Mutating a nanobody against a Miltoncostaea nitroreductase family protein

The target is a nitroreductase/quinone reductase family protein from Miltoncostaea, or possibly one domain of it.

Target sequence: MGMDFTGWNRAVIEEFRANGGHVEEFATRPLVILHSVGAKSGKERLNPLMHLKEDGAIVVFASRAGEDAHPDWYYNVKANPEVEVELGDRTVRGRAEEVTGDERDRIWEEMKTKYPQFAEYEAATSRVIPVVRIHLQG

Starting nanobody: QVQLQESGGGLVQPGGSLRLSCAASGSTDVGLIMGWYRQAPGKQRELVAAINRSGLTKYADSVKGRFTISRDNAKNTVYLQMNSLKPEDTAVYYCTAADMLIRLQYWGQGTQVTVSS

Here is the predicted structure of the unmutated complex.
Amino acid sequence: MGMDFTGWNRAVIEEFRANGGHVEEFATRPLVILHSVGAKSGKERLNPLMHLKEDGAIVVFASRAGEDAHPDWYYNVKANPEVEVELGDRTVRGRAEEVTGDERDRIWEEMKTKYPQFAEYEAATSRVIPVVRIHLQG
Amino acid sequence: QVQLQESGGGLVQPGGSLRLSCAASGSTDVGLIMGWYRQAPGKQRELVAAINRSGLTKYADSVKGRFTISRDNAKNTVYLQMNSLKPEDTAVYYCTAADMLIRLQYWGQGTQVTVSS
């Protein structure tokens, strides 16, 4: 039985917005806020996520410990790939695209090297963690 | 990796108090939500209390006003002060730490709390 993070997410988002994207608790883990459309509800969903930067894009990772399914935001962006991303100093539109194959594996290895916690997560699950590129349009 | 070590469980009379401690070691320089779940025989494991690094707390309704969670960030240790204990508080208490960004949750081995005459 896993922890419900809803109230904790709200606190992180508030601090992120108040401090230009800086959240003291996660100073070593660069965050974005993903805005997606709920696949069932149609309502806006907000998720603070770690990311890797690329030229004109960011890459996010659909990790979810202790569950058989991917996180809801992954299904939301698959259903509606047109998203918004808060970068700290601005909000930009983006288009989500799942990365697959050898490119996915290369990016995943980079993520594990930078943030070894993802290797711990991978070892704890049989799920292949989706890698999603968000092409930024701003 | 994060390893969790609980202490402070035991046998206590109704109305008594216990203080549980849980020390985290390993990769603790990331933001972790720390807290306590409990499991009584034949029941599902339930949240008791949790606290993030900045001190924001969450409690189960059944323990509000009687239990207080706190943490010492320098020692990576969380405490649960349990006052006015009742027989229904009897359970194995599990320390937990959660990395909310990658949604990874770590568990201690548990410590028995028994409230009985």

The site takes in the target's N-terminal stretch and helix (Met3 to Glu15), a loop from Glu24 to Arg29, strand residues including Leu31 and Met50, a loop from Ser63 to Ala65, and a helix carrying Gln117 to Tyr121. Every structure and binding outcome here is computed rather than measured. Each design is made from and compared with the reference, the best design so far, initially the starting nanobody.

The first design changes Asn52 to Val in CDR2, where the asparagine rests against target Trp8. In predicted binding, the result is far inferior to the reference. No reliable pose emerges, so it is only a guess that a branched, nonpolar side chain fits poorly here.

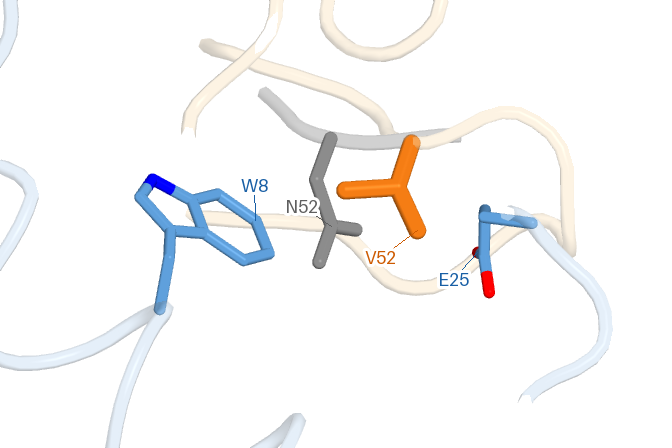
Asn52 to Val near target Trp8 and Glu25, with the old side chain gray, the new one orange and target residues blue. In every panel, a dashed line is a polar contact in that particular model; the text goes by what most predictions agree on, which may be fewer bonds.

The next design pairs Val30 to Ala in CDR1 with Ala50 to Ile in CDR2. Val30 touches target Arg29, and Ala50 touches target Trp8. The calculations indicate that the pair strongly disfavors complex formation. The binder cannot be placed with confidence; lost packing at position 30 and crowding at position 50 are both possible.

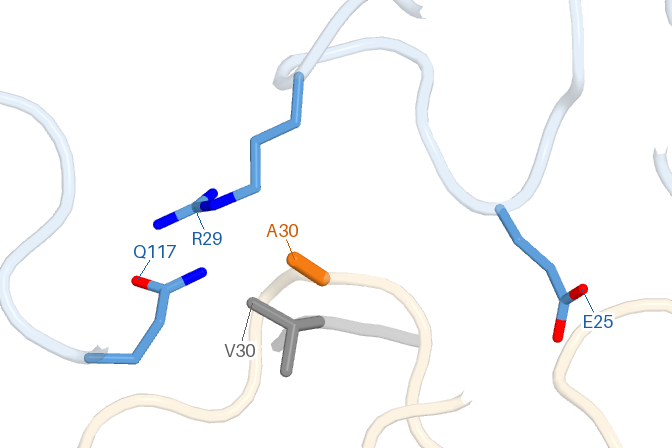
Val30 to Ala near target Glu25, Arg29 and Gln117.

Ala50 to Phe, beside target Trp8, comes with Asp99 to Ser in CDR3, where the aspartate forms a salt bridge with target Arg29. Predicted binding is sharply reduced, and the pose is uncertain. The ring may be too large, and serine cannot supply the charge, but the effects are not separated.

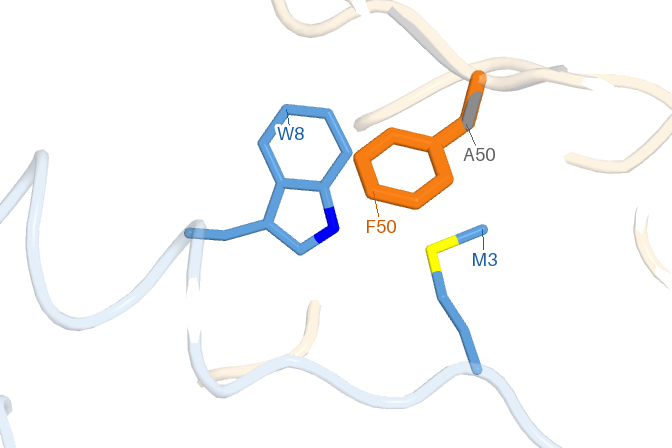
Ala50 to Phe, laid onto the earlier pose, with target Met3 and Trp8.

Ile33 to Trp changes a CDR1 residue nestled against target Met3, Phe5 and Trp8. The binder's modelled hold loosens greatly. No dependable complex is found, perhaps because an indole overfills a space that accommodates isoleucine.

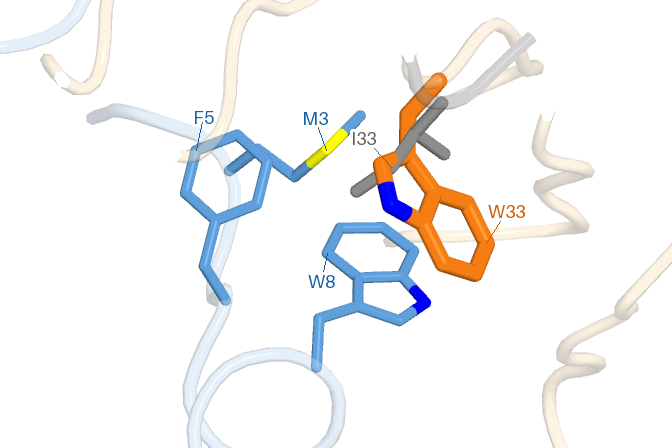
Ile33 to Trp among target Met3, Phe5 and Trp8.

Leu101 to Ile and Leu104 to Ile both fall in CDR3. Leu101 contacts target Phe26, Arg29, Leu31 and Met50, while Leu104 contacts target Ala65, Glu120 and Tyr121. This binder is predicted to grip less firmly than the reference. Ile101 no longer reaches target Arg29 or Leu31, and Ile104 misses target Ala65. Branching closer to the backbone probably costs reach, even with size unchanged.

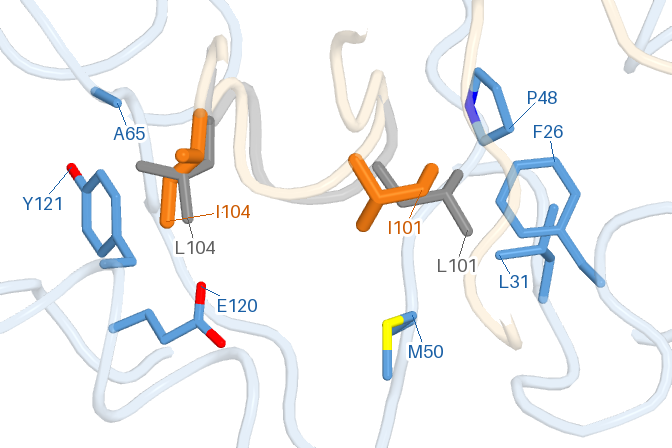
Leu101 to Ile and Leu104 to Ile, with target Phe26, Leu31, Met50, Ala65 and Tyr121.

Arg53 to Trp replaces a CDR2 residue lying against target Glu25. The prediction makes this binder superior, and it becomes the reference. Trp53 keeps that contact and adds target Val12 and Phe26, suggesting that the broad ring covers nonpolar surface the arginine left unused. Binder Asp29 also gains a salt bridge to target Arg29 and hydrogen bonds to target Thr28 and Gln117, and binder Arg103 no longer holds its charge close to target Arg64.

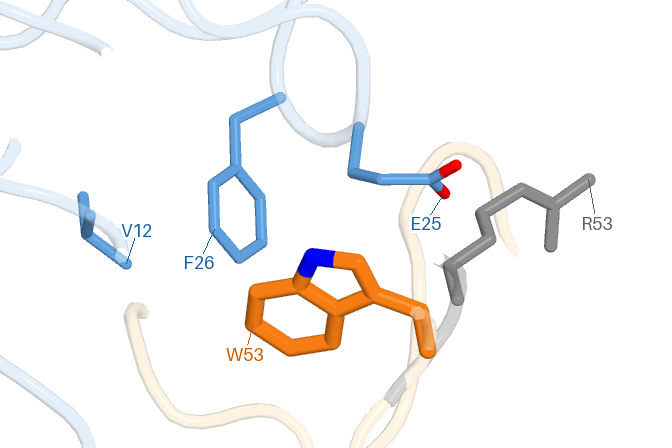
Arg53 to Trp with target Val12, Glu25 and Phe26.

Asn52 to Ser is combined with Gln105 to Arg in CDR3. Asn52 touches target Trp8, while Gln105 lies against target Met3 and hydrogen bonds to its backbone. By calculation, the pair disfavors complex formation and is dropped. Ser52 shifts to target Phe5, Arg105 keeps the packing without the hydrogen bond, and binder Asp29 loses its links to target Arg29 and Gln117. These polar losses may explain the decline.

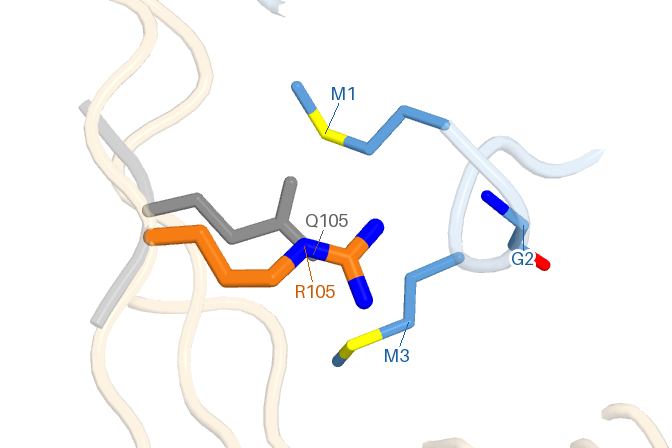
Gln105 to Arg beside target Met1, Gly2 and Met3.

Thr28 to Val in CDR1 accompanies Met100 to Gln and Arg103 to Gly in CDR3. Binder Thr28 has no lasting contact, Met100 touches target Phe5, Trp8, Asn9, Val12 and Phe26, and Arg103 lies along target Phe5 and Ser63 to Ala65. Predicted binding improves, and all three mutations enter the reference.

Gln100 stays against target Phe5 and Phe26 while hydrogen bonding to target Asn9 and the Trp8 backbone. Gly103 makes little contact, and binder Trp53 slips off target Val12 and Phe26. The amide may satisfy polar groups in a largely nonpolar patch, and glycine removes a positive charge near target Arg64, but no single mutation can be credited.

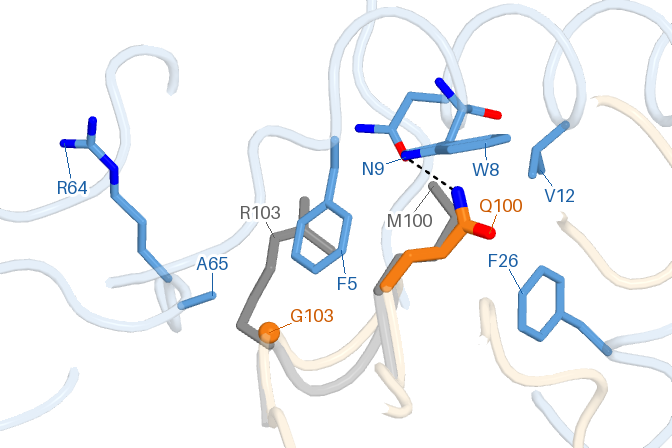
Met100 to Gln and Arg103 to Gly, with target Phe5, Trp8, Asn9, Phe26 and Arg64.

Another design combines Val30 to Ile, Ile102 to Leu and Gly103 to Arg. Val30 touches target Phe26 and Arg29. Ile102 sits against target Met50, Gln117, Phe118 and Tyr121 with a backbone hydrogen bond to Ser63, and Gly103 grazes the area around target Arg64. The modelled hold becomes much looser. Ile30 moves to target Glu25, Leu102 retains only target Gln117 and Phe118, and Arg103 brings its charge near target Arg64. Poorer fit and repulsion may both contribute.

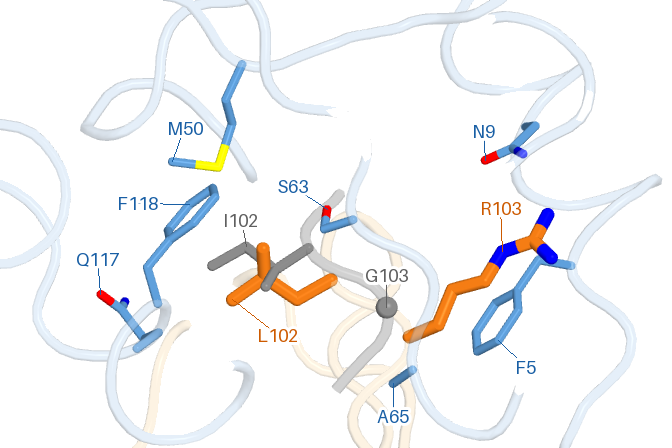
Ile102 to Leu and Gly103 to Arg, with target Phe5, Met50, Ser63, Gln117 and Phe118.

Leu104 to Phe is paired with Tyr106 to Leu. Leu104 rests on target Glu120 and Tyr121, and Tyr106 hydrogen bonds to that glutamate. The expected grip is less firm than the reference's. Phe104 now meets target Ala65, Tyr121 and Thr125 and bonds backbone to backbone with Ser63, while Leu106 only brushes target Ala124. Binder Ile102 leaves target Met50. The larger ring may shift the pose, and leucine has no hydroxyl to offer the glutamate.

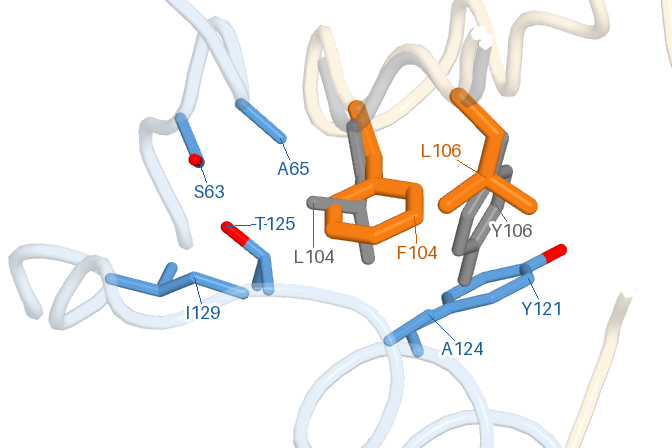
Leu104 to Phe and Tyr106 to Leu, the old binder laid onto the new pose, with target Ser63, Tyr121, Ala124 and Thr125.

Gly31 to Lys, Leu101 to Ser and Gly103 to Pro come together. Gly31 in CDR1 shares a backbone hydrogen bond with target Glu25, Leu101 contacts target Phe26, Arg29, Leu31 and Met50, and Gly103 skims the target's Arg64 loop. The design is predicted to be far inferior, with no trustworthy pose. Serine gives up nonpolar bulk, and replacing the glycines may restrict the loops, though no contacts confirm either idea.

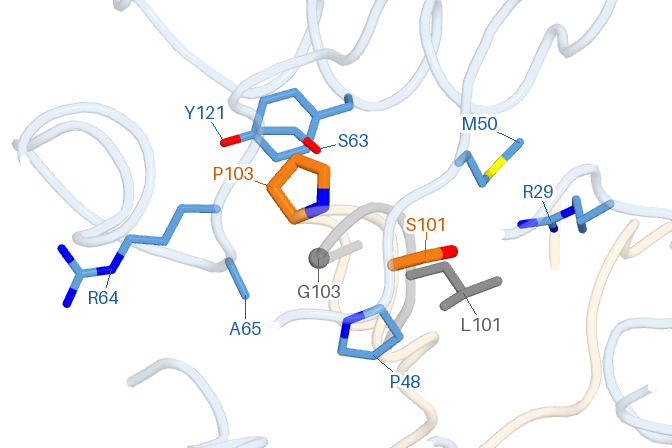
Leu101 to Ser and Gly103 to Pro, laid onto the earlier pose, with target Arg29, Met50, Ser63 and Arg64.

Asn52 to Ser is now made alone, at the contact with target Trp8. The calculations find it about neutral toward complex formation, so the reference stands. Ser52 keeps the contact. A small polar residue seems acceptable where valine was not, which casts suspicion on Gln105 to Arg in the earlier pair, although the background differed.

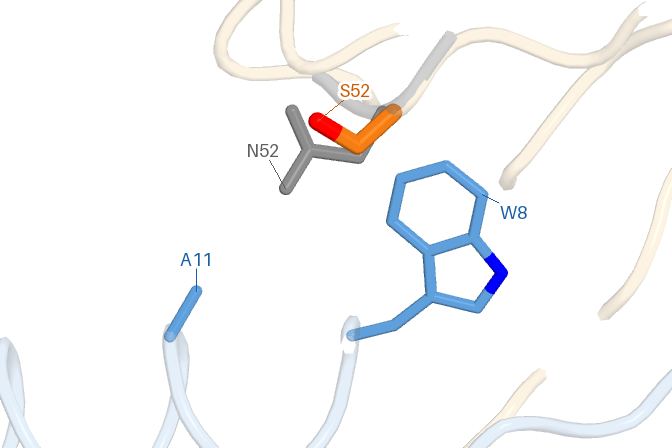
Asn52 to Ser beside target Trp8 and Ala11.

Asn52 to Ser is then joined by Ser54 to Lys. Asn52 touches target Trp8, while Ser54 has no steady partner. Predicted binding improves, and the reference takes both mutations. Ser52 stays on the tryptophan, and Lys54 forms salt bridges with target Glu15, Glu24 and Glu25. Binder Leu56 also gains a backbone hydrogen bond to target Trp8. Since Ser52 alone is neutral, the gain likely comes from the long, positive lysine reaching this acidic cluster.

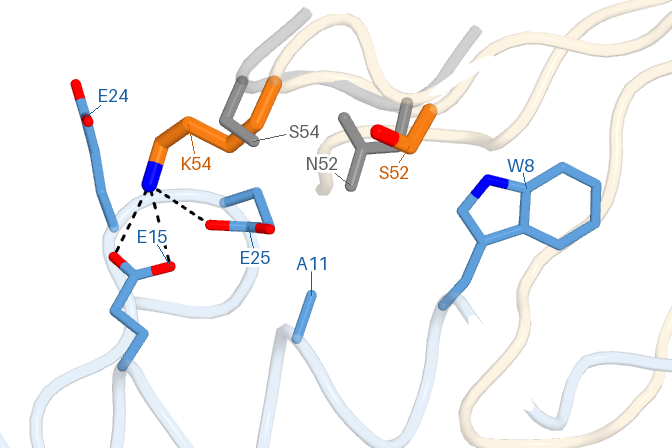
Ser54 to Lys and Asn52 to Ser, with target Trp8, Glu15, Glu24 and Glu25.

Val30 to Thr comes with Gln100 to Pro. Val30 contacts target Phe26 and Arg29, while Gln100 touches target Phe5 and Phe26 and hydrogen bonds to Asn9. The computed hold weakens greatly. Thr30 bonds to the backbone of target Glu25, and Pro100 meets target Trp8 and Phe26 without the hydrogen bond. Binder Ile33, Ala50 and Ser52 all leave target Trp8, suggesting that the interface is pulled out of register.

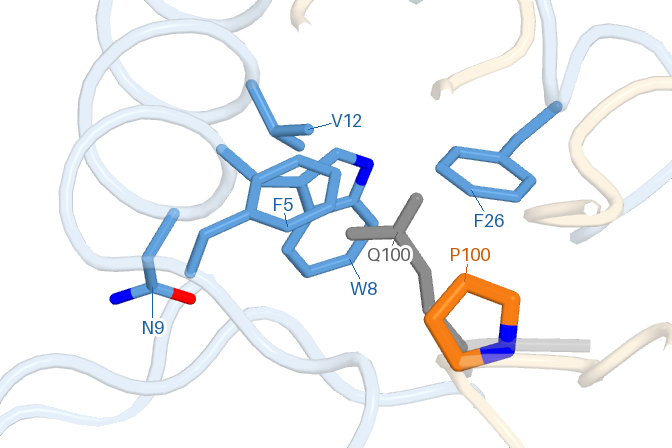
Gln100 to Pro among target Phe5, Trp8, Asn9, Val12 and Phe26.

Val30 to Thr is next combined with Lys58 to Glu and Gln105 to Arg. Val30 lies on target Phe26 and Arg29, Lys58 in CDR2 leans on target Trp8, and Gln105 bonds to the backbone of target Met3. The predicted grip is far less firm. Thr30 again turns to target Glu25, Glu58 and Arg105 scarcely reach the target, and binder Lys54 loses its bridge to Glu25. A hydroxyl at position 30 may redirect CDR1, but any of the mutations could contribute.

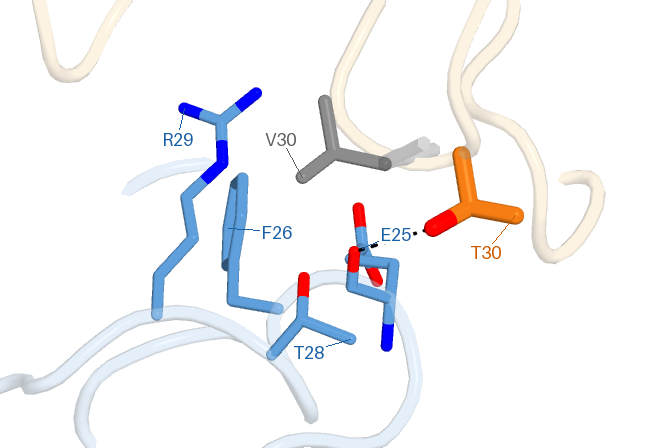
Val30 to Thr with target Glu25, Phe26, Thr28 and Arg29.

Lys54 to Thr is paired with Ile102 to Leu. Lys54 bridges the target's glutamate cluster, and Ile102 contacts target Met50, Ser63, Gln117, Phe118 and Tyr121. In predicted binding, the design is inferior to the reference. Thr54 only grazes target Glu15 and Glu25, and Leu102 again keeps just target Gln117 and Phe118. Lost charge pairing and altered shape probably both matter.

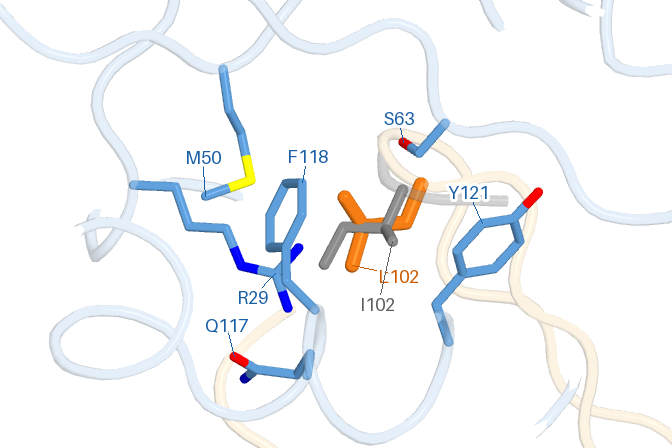
Ile102 to Leu with target Met50, Ser63, Gln117, Phe118 and Tyr121.

Ile33 to Met accompanies Leu104 to Thr. Ile33 touches target Met3, Phe5 and Trp8, and Leu104 touches target Gln117, Glu120 and Tyr121. The calculations indicate that the pair disfavors complex formation. Met33 keeps the same partners, and Thr104 trades packing on target Gln117 for a hydrogen bond to its backbone. These local contacts explain little, though elsewhere binder Ala50 leaves target Trp8 and Lys54 loses its bridge to target Glu25.

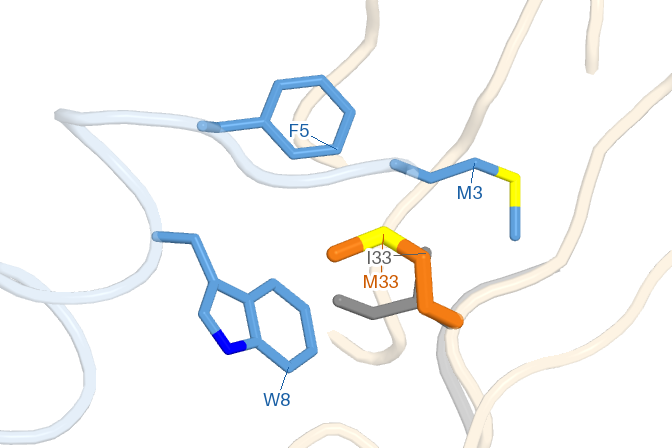
Ile33 to Met among target Met3, Phe5 and Trp8.

The best design overall carries Thr28 to Val, Asn52 to Ser, Arg53 to Trp, Ser54 to Lys, Met100 to Gln and Arg103 to Gly. Its predicted binding is far better than the starting nanobody's, and its interface is modelled with confidence.

Final sequence: QVQLQESGGGLVQPGGSLRLSCAASGSVDVGLIMGWYRQAPGKQRELVAAISWKGLTKYADSVKGRFTISRDNAKNTVYLQMNSLKPEDTAVYYCTAADQLIGLQYWGQGTQVTVSS

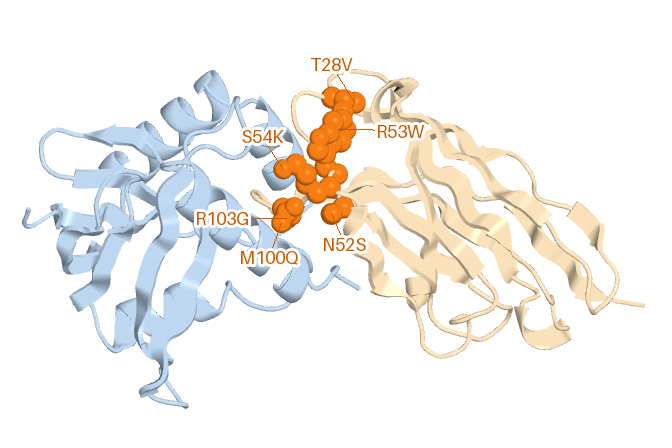
The final complex, with the target pale blue, the binder pale orange and side chains that differ from the start as orange spheres.

The predictions favor a binder with closely fitted aliphatic side chains: Val30 on target Phe26 and Arg29, Ile33 on target Met3, Phe5 and Trp8, Leu101 reaching target Leu31 and Met50, and Ile102 and Leu104 against the target's Gln117 to Tyr121 helix. Beside target Trp8 they favor a small Ala50 and Asn or Ser at position 52. Toward the target's Glu25 loop they favor Trp53, along with a long positive side chain at position 54 for the glutamate cluster.

The favored polar contacts join binder Asp29 and Asp99 to target Arg29, Gln105 to the backbone of target Met3, and Tyr106 to target Glu120. Binder Gln100, bonded to target Asn9, and Gly103, beside target Arg64, are supported as part of a group of mutations.

The predictions argue most directly against Trp at binder position 33 and Val at 52. From combined mutations, and so with less certainty, they also discourage bulk at 50, replacing Val30, exchanging leucine and isoleucine in CDR3, proline at 100 or 103, and arginine at 103 or 105.